User: Which surface of the mycobacterial ESAT-6-like protein does this 64-residue minibinder cover?

Target: MIDRLVFDREHIDNTSRTLTEYSDQVSEAVHKVTAEVDRSEQSFQGVAGDQFRENTREWLKAAAELKDVLGEMSKWLSGVGQTYDDARAINRSMFD

Starting binder: DKIEKKLKKAEKDFKEQKKAAKEEKEEDDGDKEDAEQIIELIDVIIDATDKLLEGIDTVEELFS

Here is the predicted structure of the unmutated complex.
């Protein structure tokens, strides 16, 4: 059975809001992890400490990439919202 | 998809480091306090990673 994928403006806005909230959570997690790494430099030294900080740096890179993608998706959704309103007006005239 | 793989790899690497820290904690050689601190830090990161992966799945459902 074909699902009716109804993309109304409210669904697009809710999705954009969810992306923004998730991006904020990512930023908060990044901030918290960065603070923990800074604390570890004073008490956690040696080879194990160096490995921990290297692993954390890779994590931070992945988190930054995720945040960038979420920002692009949110920007894309904002543009889709405008395009959808225009397309809906056109489609309505075509489908009567 | 690429980001999810990177996060899963990072989580795997942290789980391996947590295992190594647990082994050091059980050693007689006495850096137990440092090992416990590492475990706590890694647990915070693993929990954050799980939340990020859950959020990625949610976003994928919205766009699929």
């Amino acid at each position: 059975m074909i699902d009716r994928l109804v993309f109304d403006r409210e669904h697009i806005d809710n999705t954009s809001r969810t992306l923004t909230e998730y991006s904020d959570q990512v930023s908060e997690a990044v901030h918290k992890v960065t603070a923990e790494v800074d604390r570890s430099e004073q008490s956690f030294q040696g080879v194990a400490g160096d490995q921990f900080r290297e692993n954390t740096r890779e994590w931070l890179k992945a988190a930054a990439e995720l945040k960038d993608v979420l920002g692009e998706m949110s920007k894309w959704l904002s543009g889709v919202g405008q395009t959808y309103d225009d397309a809906r007006a056109i489609n309505r005239s075509m489908f009567d | 998809d690429k980001i999810e793989k990177k996060l899963k790899k990072a989580e795997k690497d942290f789980k391996e480091q947590k295992k190594a820290a647990k082994e050091e904690k059980e050693e007689d050689d006495g850096d137990k306090e440092d090992a416990e601190q590492i475990i706590e830090l890694i647990d915070v990161i693993i929990d954050a990673t799980d939340k990020l992966l859950e959020g990625i799945d949610t976003v994928e459902e919205l766009f699929s």

Reply: It covers a long, mostly hydrophobic strip along the target's helices, from F44 in the connecting loop, past F52 and W59, to Y22, L19 and M73. Both binder helices lie against it. All structures and effects described here are computed predictions, and real binding may differ.

User: Is predicted binding tighter or looser after I38V and L52F in the binder?

Reply: Binder I38 starts against target F44, and L52 against target Y22, V26, W59 and L66. Neither, really: the starting design remains the incumbent, the best so far and the basis for the next mutant. This mutant cannot be placed reliably on the target, so its contacts offer no explanation.

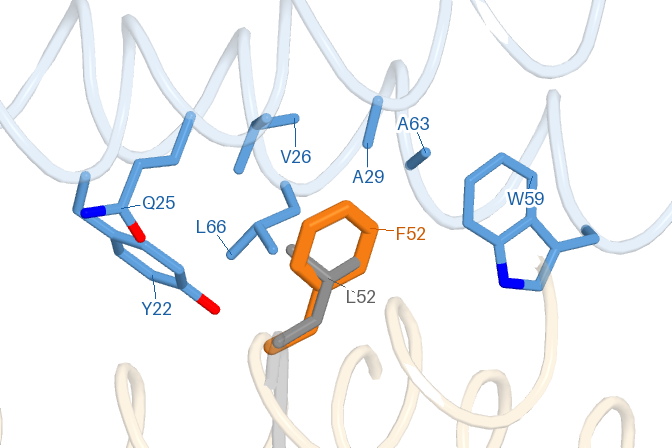
Binder L52F is shown near target Y22, V26, W59 and L66, with the old side chain gray, the new one orange and target residues blue. The close-ups each come from a single predicted structure, whose polar contacts are dashed; the discussion ignores those that don't recur across predictions.

User: Is modelled binding worse or better with K6L and L62E?

Reply: Binder K6 forms a salt bridge with target E65, and L62 touches target T15. Neither; it is essentially unchanged, and the incumbent stays. The binding geometry is again too uncertain to interpret.

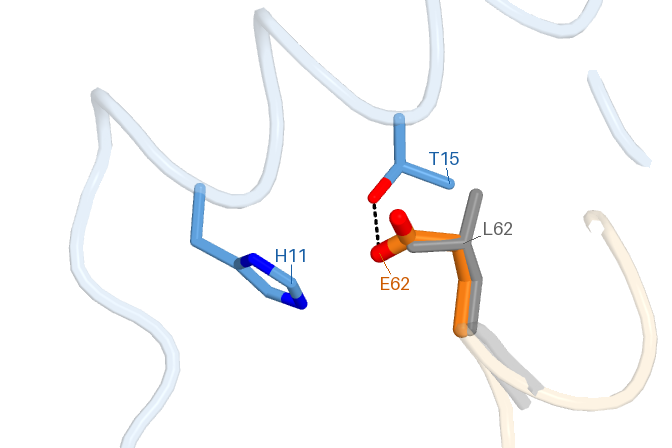
Binder L62E is shown beside target H11 and T15.

User: Say whether D13N, Q17I, G55K and L62M raise predicted binding.

Reply: Binder D13 grazes target N55, Q17 touches target F52 and hydrogen-bonds to N55 and the A48 backbone, G55 grazes target Y22, and L62 meets target T15. They don't; predicted binding is flat, so none is kept. N13 takes over bonding to target N55, I17 lies against target Q51, F52 and N55, K55 reaches target Y22 and Q25, and M62 adds target T18. These gains may only offset the glutamine's lost hydrogen bonds.

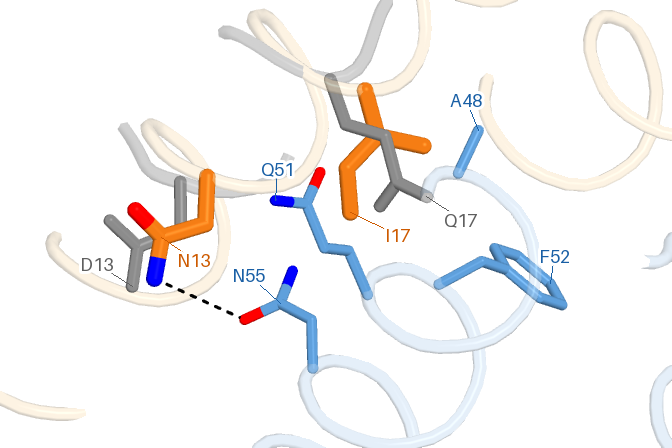
Binder Q17I and D13N are shown with target A48, Q51, F52 and N55.

User: Should I expect tighter or looser binding after D1N, A10S, I38L and A48E?

Reply: Binder D1 has no lasting contact, A10 touches target W59, I38 touches target F44, and A48 skims target A29 and W59. Far tighter, by prediction, making this the new incumbent. N1 stays free and S10 keeps target W59. L38 adds target F52, while E48 meets target A29 and forms a salt bridge with K32. Binder D34, Q37 and L41 also settle against target F44. Closer packing at that loop and the charge pair could both help, but no single mutation can take the credit.

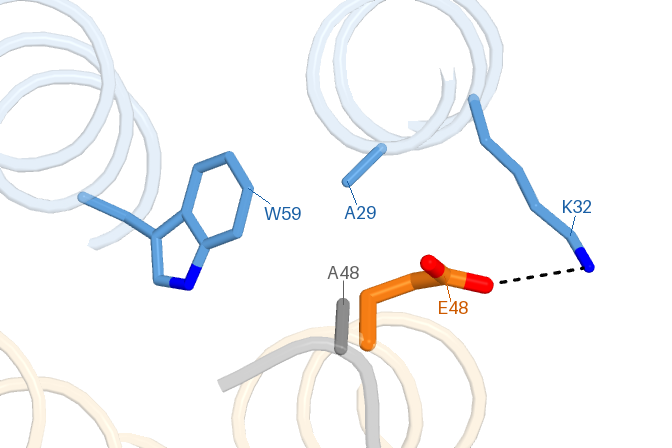
Binder A48E is shown with target A29, K32 and W59.

User: Is computed binding worse or better with Q17E, L52I, V59A and L62I?

Reply: Binder Q17 hydrogen-bonds to target A48 and N55, L52 contacts target Y22, V26 and W59, V59 covers target L19, Y22 and M73, and L62 meets target T15 and T18. Far worse in the prediction, so the incumbent holds. E17 still bonds to target N55 and I62 keeps its partners, but I52 retains only target W59, and A59 hardly reaches target L19. Thinner hydrophobic packing is a likely cause.

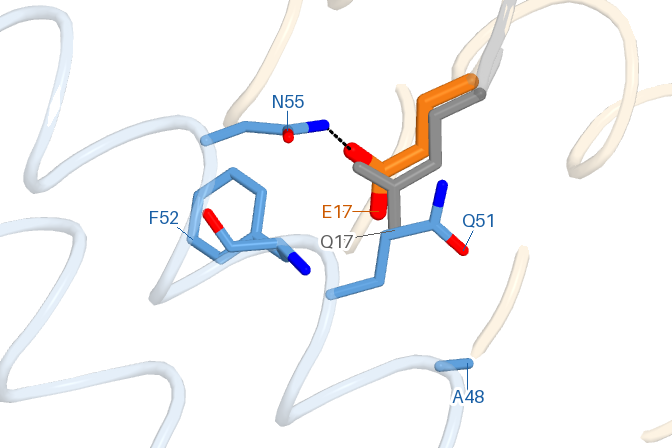
Binder Q17E is shown among target A48, Q51, F52 and N55.

User: Say whether I3E and Q17F are expected to raise binding.

Reply: Binder I3 rests on target E65, L66 and V69, and Q17 bonds to target A48 and N55. They aren't; they lower predicted binding and are dropped. E3 keeps those neighbors but brings a negative charge close to target E65. F17 lies against target A48, Q51 and F52 without the hydrogen bonds. Either change could be costly.

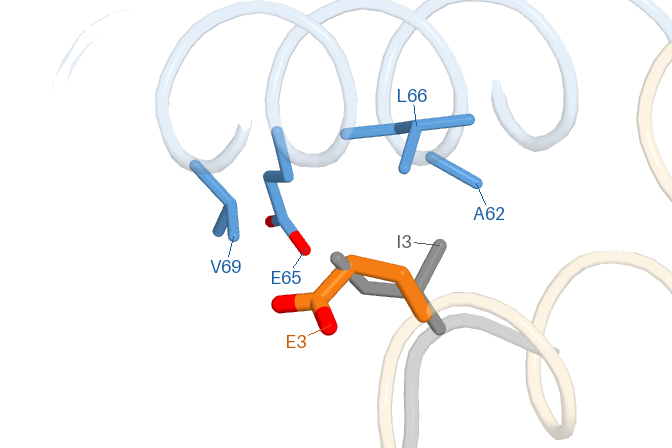
Binder I3E is shown beside target E65, L66 and V69.

User: Tighter or looser in the model after K6W and L52K?

Reply: Binder K6 pairs with target E65, while L52 sits against target V26 and W59. Far looser, and neither is kept. W6 touches target K61 and A62 but gives up the salt bridge. K52 touches target Y22 and V26 but loses W59. A charge probably suits this greasy patch poorly, though the lost bridge may matter too.

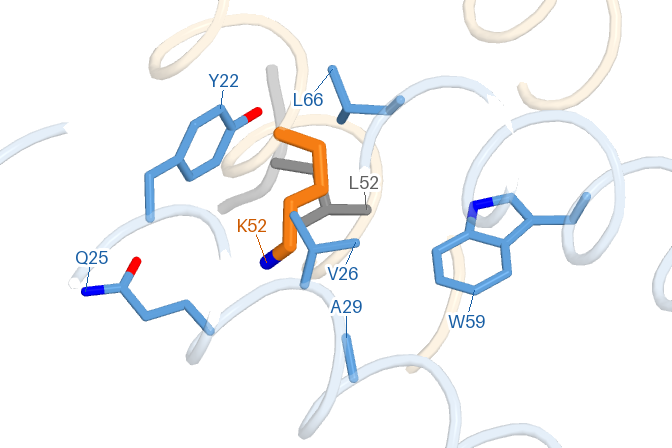
Binder L52K is shown with target Y22, V26 and W59.

User: Is predicted binding worse or better with E48Y and G55V?

Reply: Binder E48 touches target A29 and pairs with K32, while G55 scarcely meets target Y22. Neither; it is about unchanged, and the incumbent stays. Y48 spreads over target A29, K32, V33 and W59, and V55 rests on target Y22. The added packing may balance the loss of the salt bridge and of backbone hydrogen bonds to target Y22.

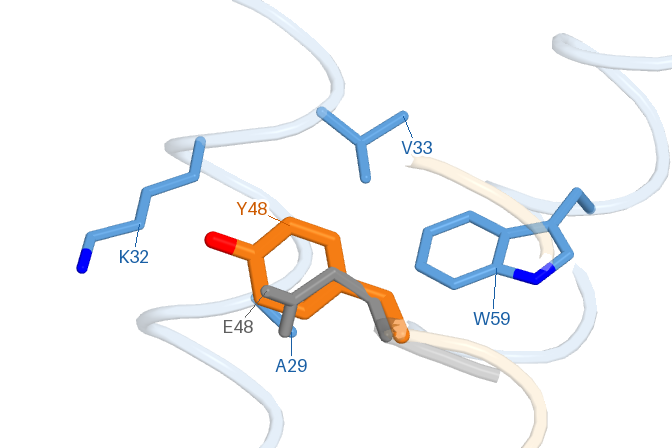
Binder E48Y is shown with target A29, K32, V33 and W59.

User: Say whether Q17F and Q37W raise modelled binding.

Reply: Binder Q17 bonds to target A48 and N55, while Q37 bonds to target S43 and touches F44. They don't; they lower it sharply and are discarded. F17 meets target A48, Q51 and F52, W37 turns to target R39, and binder L41 loses target F44. Lost hydrogen bonds and disturbed loop packing plausibly contribute.

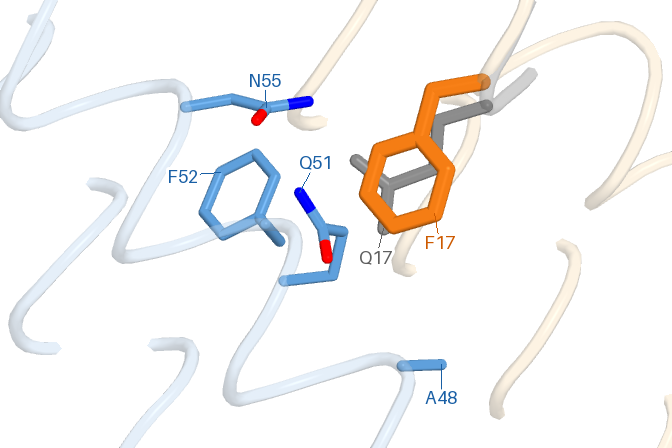
Binder Q17F is shown near target A48, Q51, F52 and N55.

User: Tighter or looser predicted binding after K51F and G55I?

Reply: Binder K51 has no stable partner, and G55 only brushes target Y22. Tighter, and this mutant becomes the incumbent. F51 lies on target Q25 and I55 on target Y22, while binder E48 gains target V33 and W59. Together the mutations probably cover more surface. Reaching target Y22 may not suffice, since the earlier mutants carrying K55 and V55 do so without a gain.

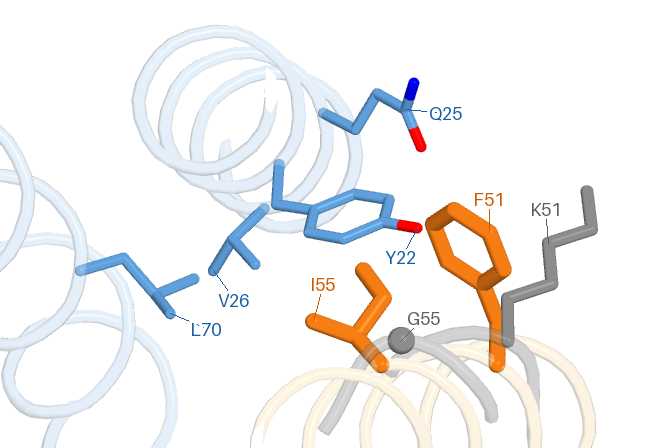
Binder G55I and K51F are shown with target Y22, Q25, V26 and L70.

User: Is binding expected to be worse or better with L7A and Q17I?

Reply: Binder L7 touches target A62, while Q17 touches target Q51 and F52 and bonds to A48 and N55. Far worse, by prediction; the incumbent stands. A7 falls out of contact, and I17 rests on target Q51, F52 and N55 without hydrogen bonds. Because Q17I also appears in an earlier neutral mutant, shortening the leucine is the likelier cause.

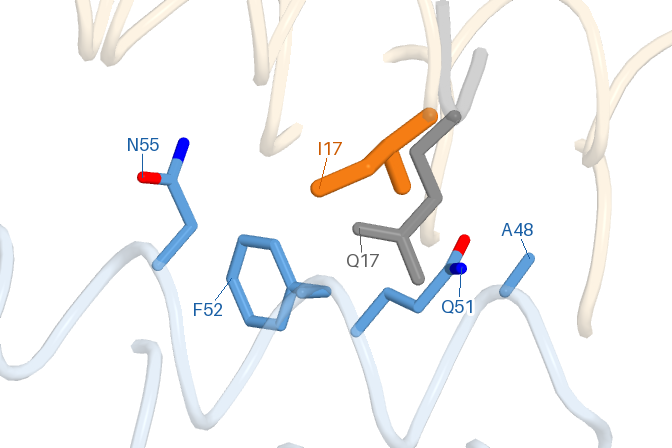
Binder Q17I is shown with target A48, Q51, F52 and N55.

User: Say whether D34Y and Q37L raise computed binding.

Reply: In this incumbent, binder D34 only skims target S43 and F44, and Q37 skims target S40. They don't; computed binding is flat, and neither carries forward. Both new side chains reach target F44, and Y34 also touches target A48 and bonds to the G49 backbone. Why these contacts bring no benefit is unclear.

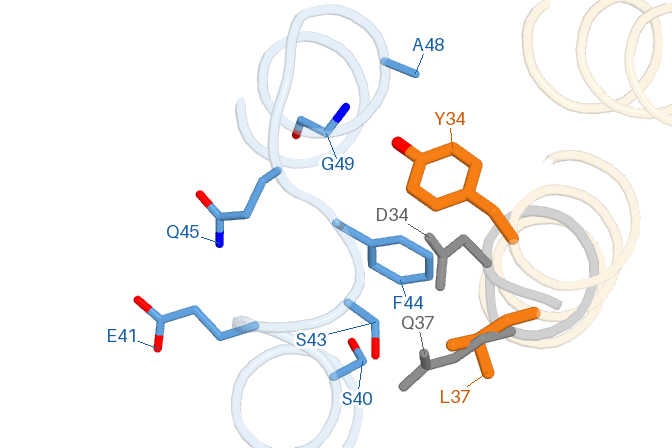
Binder D34Y and Q37L are shown near target S40, S43, F44, A48 and G49.

User: Tighter or looser modelled binding after D13N and L62M?

Reply: Binder D13 is at the edge of contact with target N55, as is L62 with target T15. Tighter, giving a new incumbent. N13 still only grazes target N55, whereas M62 lies against target T18 and Y22. Flexible methionine may fit better there, though removing the aspartate's charge could also help. Both mutations occur in an earlier neutral mutant, so their value seems to depend on the surrounding residues.

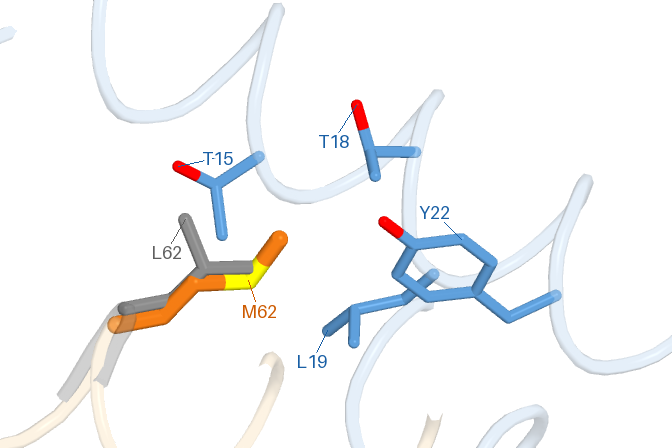
Binder L62M is shown with target T15, T18, L19 and Y22.

User: Is predicted binding worse or better with Q17I and E48A?

Reply: Binder Q17 now touches only target Q51, while E48 pairs with target K32 and touches V33 and W59. Neither; it is about the same, so the incumbent remains. I17 adds target F52, binder N13 bonds to target N55, and binder A48 keeps only target W59. The salt bridge appears dispensable here, though the gains may mask its loss.

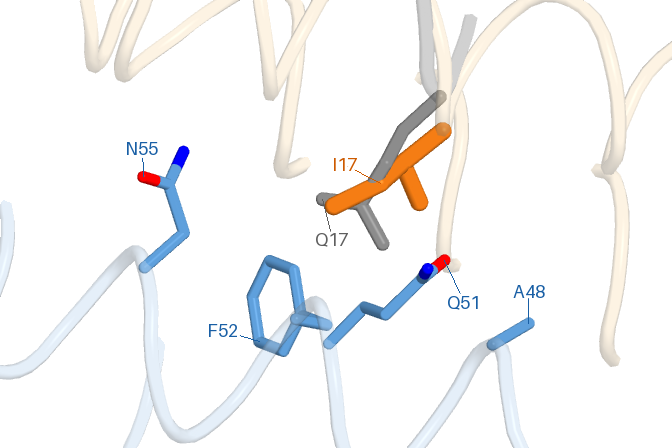
Binder Q17I is shown beside target Q51, F52 and N55.

User: Say whether F14N and I55G raise expected binding.

Reply: Binder F14 nestles among target F52, N55, T56 and W59, and I55 covers target Y22. They don't; they lower it greatly and are rejected. N14 hardly reaches target N55, G55 hardly reaches target Y22, and binder S10 loses its hydrogen bonds to target N55. Stripping hydrophobic bulk from both aromatic patches probably explains the drop.

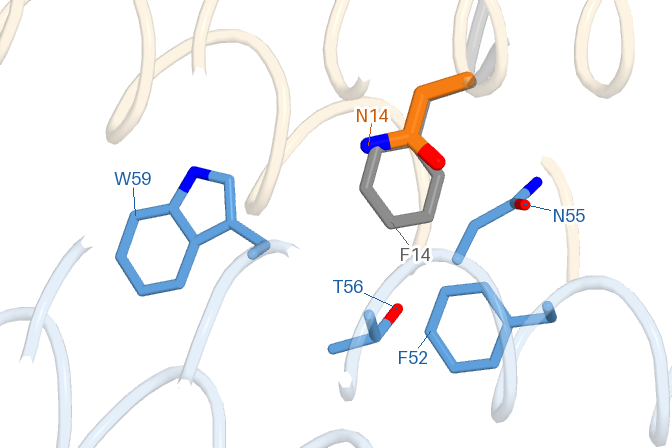
Binder F14N is shown among target F52, N55, T56 and W59.

User: Tighter or looser computed binding after I3T, K6R, S10A and L38I?

Reply: Binder I3 touches target E65, L66 and V69, K6 pairs with target E65, S10 bonds to target N55, and L38 spans target F44 and F52. Looser in the model, so the incumbent stays. R6 preserves the salt bridge, but T3 touches just target A62 and L66, A10 loses the side-chain bond to target N55, and I38 loses target F52. Several small losses may add up.

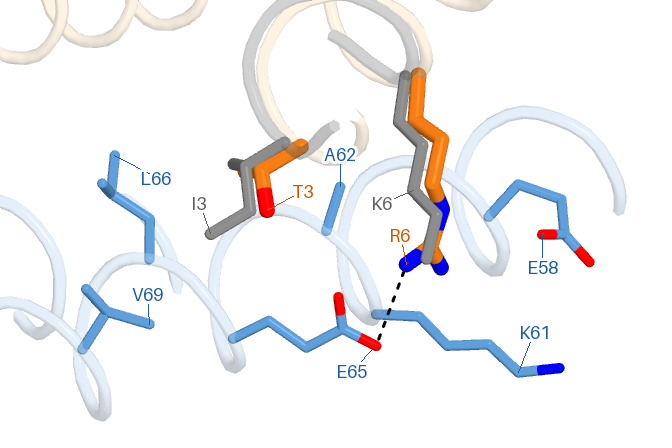
Binder I3T and K6R are shown with target A62, E65, L66 and V69.

User: Is modelled binding worse or better with G30E, Q37I, E48A and M62L?

Reply: Binder G30 has no regular partner, Q37 bonds to target S43, E48 pairs with target K32, and M62 covers target T18 and Y22. Worse, by prediction, and none is kept. E30 stays free, I37 retains only target F44, A48 retains only target W59, and L62 slips out of contact. Since E48A is tolerated in another mutant, the lost methionine packing and glutamine hydrogen bond are likelier causes.

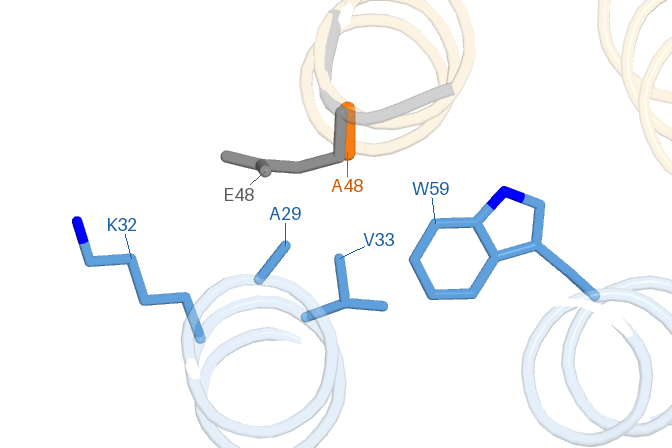
Binder E48A is shown with target A29, K32, V33 and W59.

User: Say whether I3A and F14N raise predicted binding.

Reply: Binder I3 lies on target E65, L66 and V69, and F14 on target F52, N55, T56 and W59. They don't; they lower it steeply, and the incumbent holds. A3 keeps only target L66, N14 merely brushes target N55, and binder S10 again loses its bonds there. Both mutants containing F14N fall far, suggesting that the ring matters, although neither isolates it.

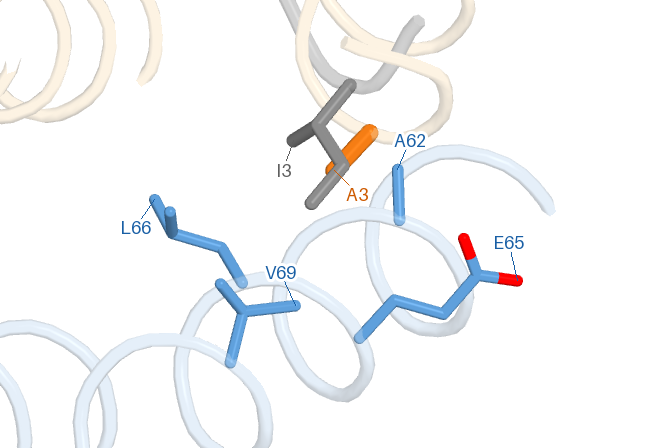
Binder I3A is shown near target A62, E65, L66 and V69.

User: Which design is best overall?

Reply: The incumbent carrying D1N, A10S, D13N, I38L, A48E, K51F, G55I and L62M. It is predicted to bind far better than the start, and its interface is modelled with confidence.

Final binder: NKIEKKLKKSEKNFKEQKKAAKEEKEEDDGDKEDAEQLIELIDVIIDETDFLLEIIDTVEEMFS

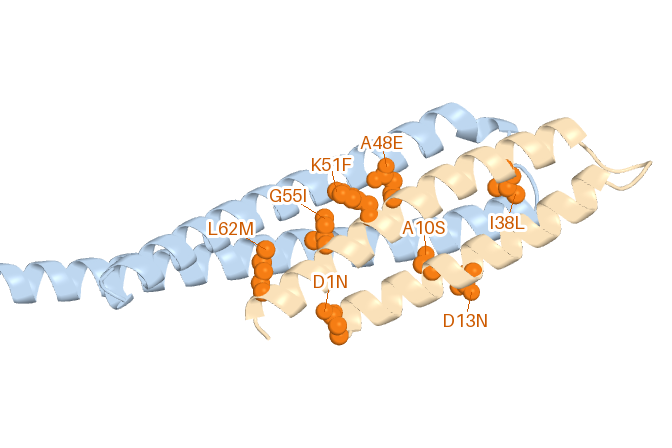
The whole final complex is shown with the target pale blue, the binder pale orange and the side chains that differ from the start as orange spheres.

User: What does this target want from a binder?

Reply: The predictions favor continuous hydrophobic cover. In the middle, binder F14, I45 and L52 surround target W59, while binder L38 and L41 span target F44 and F52. Further along, they favor substantial nonpolar side chains: binder I3 and L7 on the target stretch from A62 to V69, F51 on target Q25, and I55, V59 and M62 around target Y22.

At the edges, the favored design places polar partners: binder K6 with target E65, S10 with target N55, Q37 with target S43, and E48 with target K32, although that last pair seems replaceable.

The predictions disfavor mutants that shrink binder I3, L7, F14 or V59, put glutamate at position 3 or lysine at 52, or place bulky aromatics at 17 or 37. Because the mutations come in groups, each of these preferences is an inference, and extra contacts alone do not guarantee better predicted binding.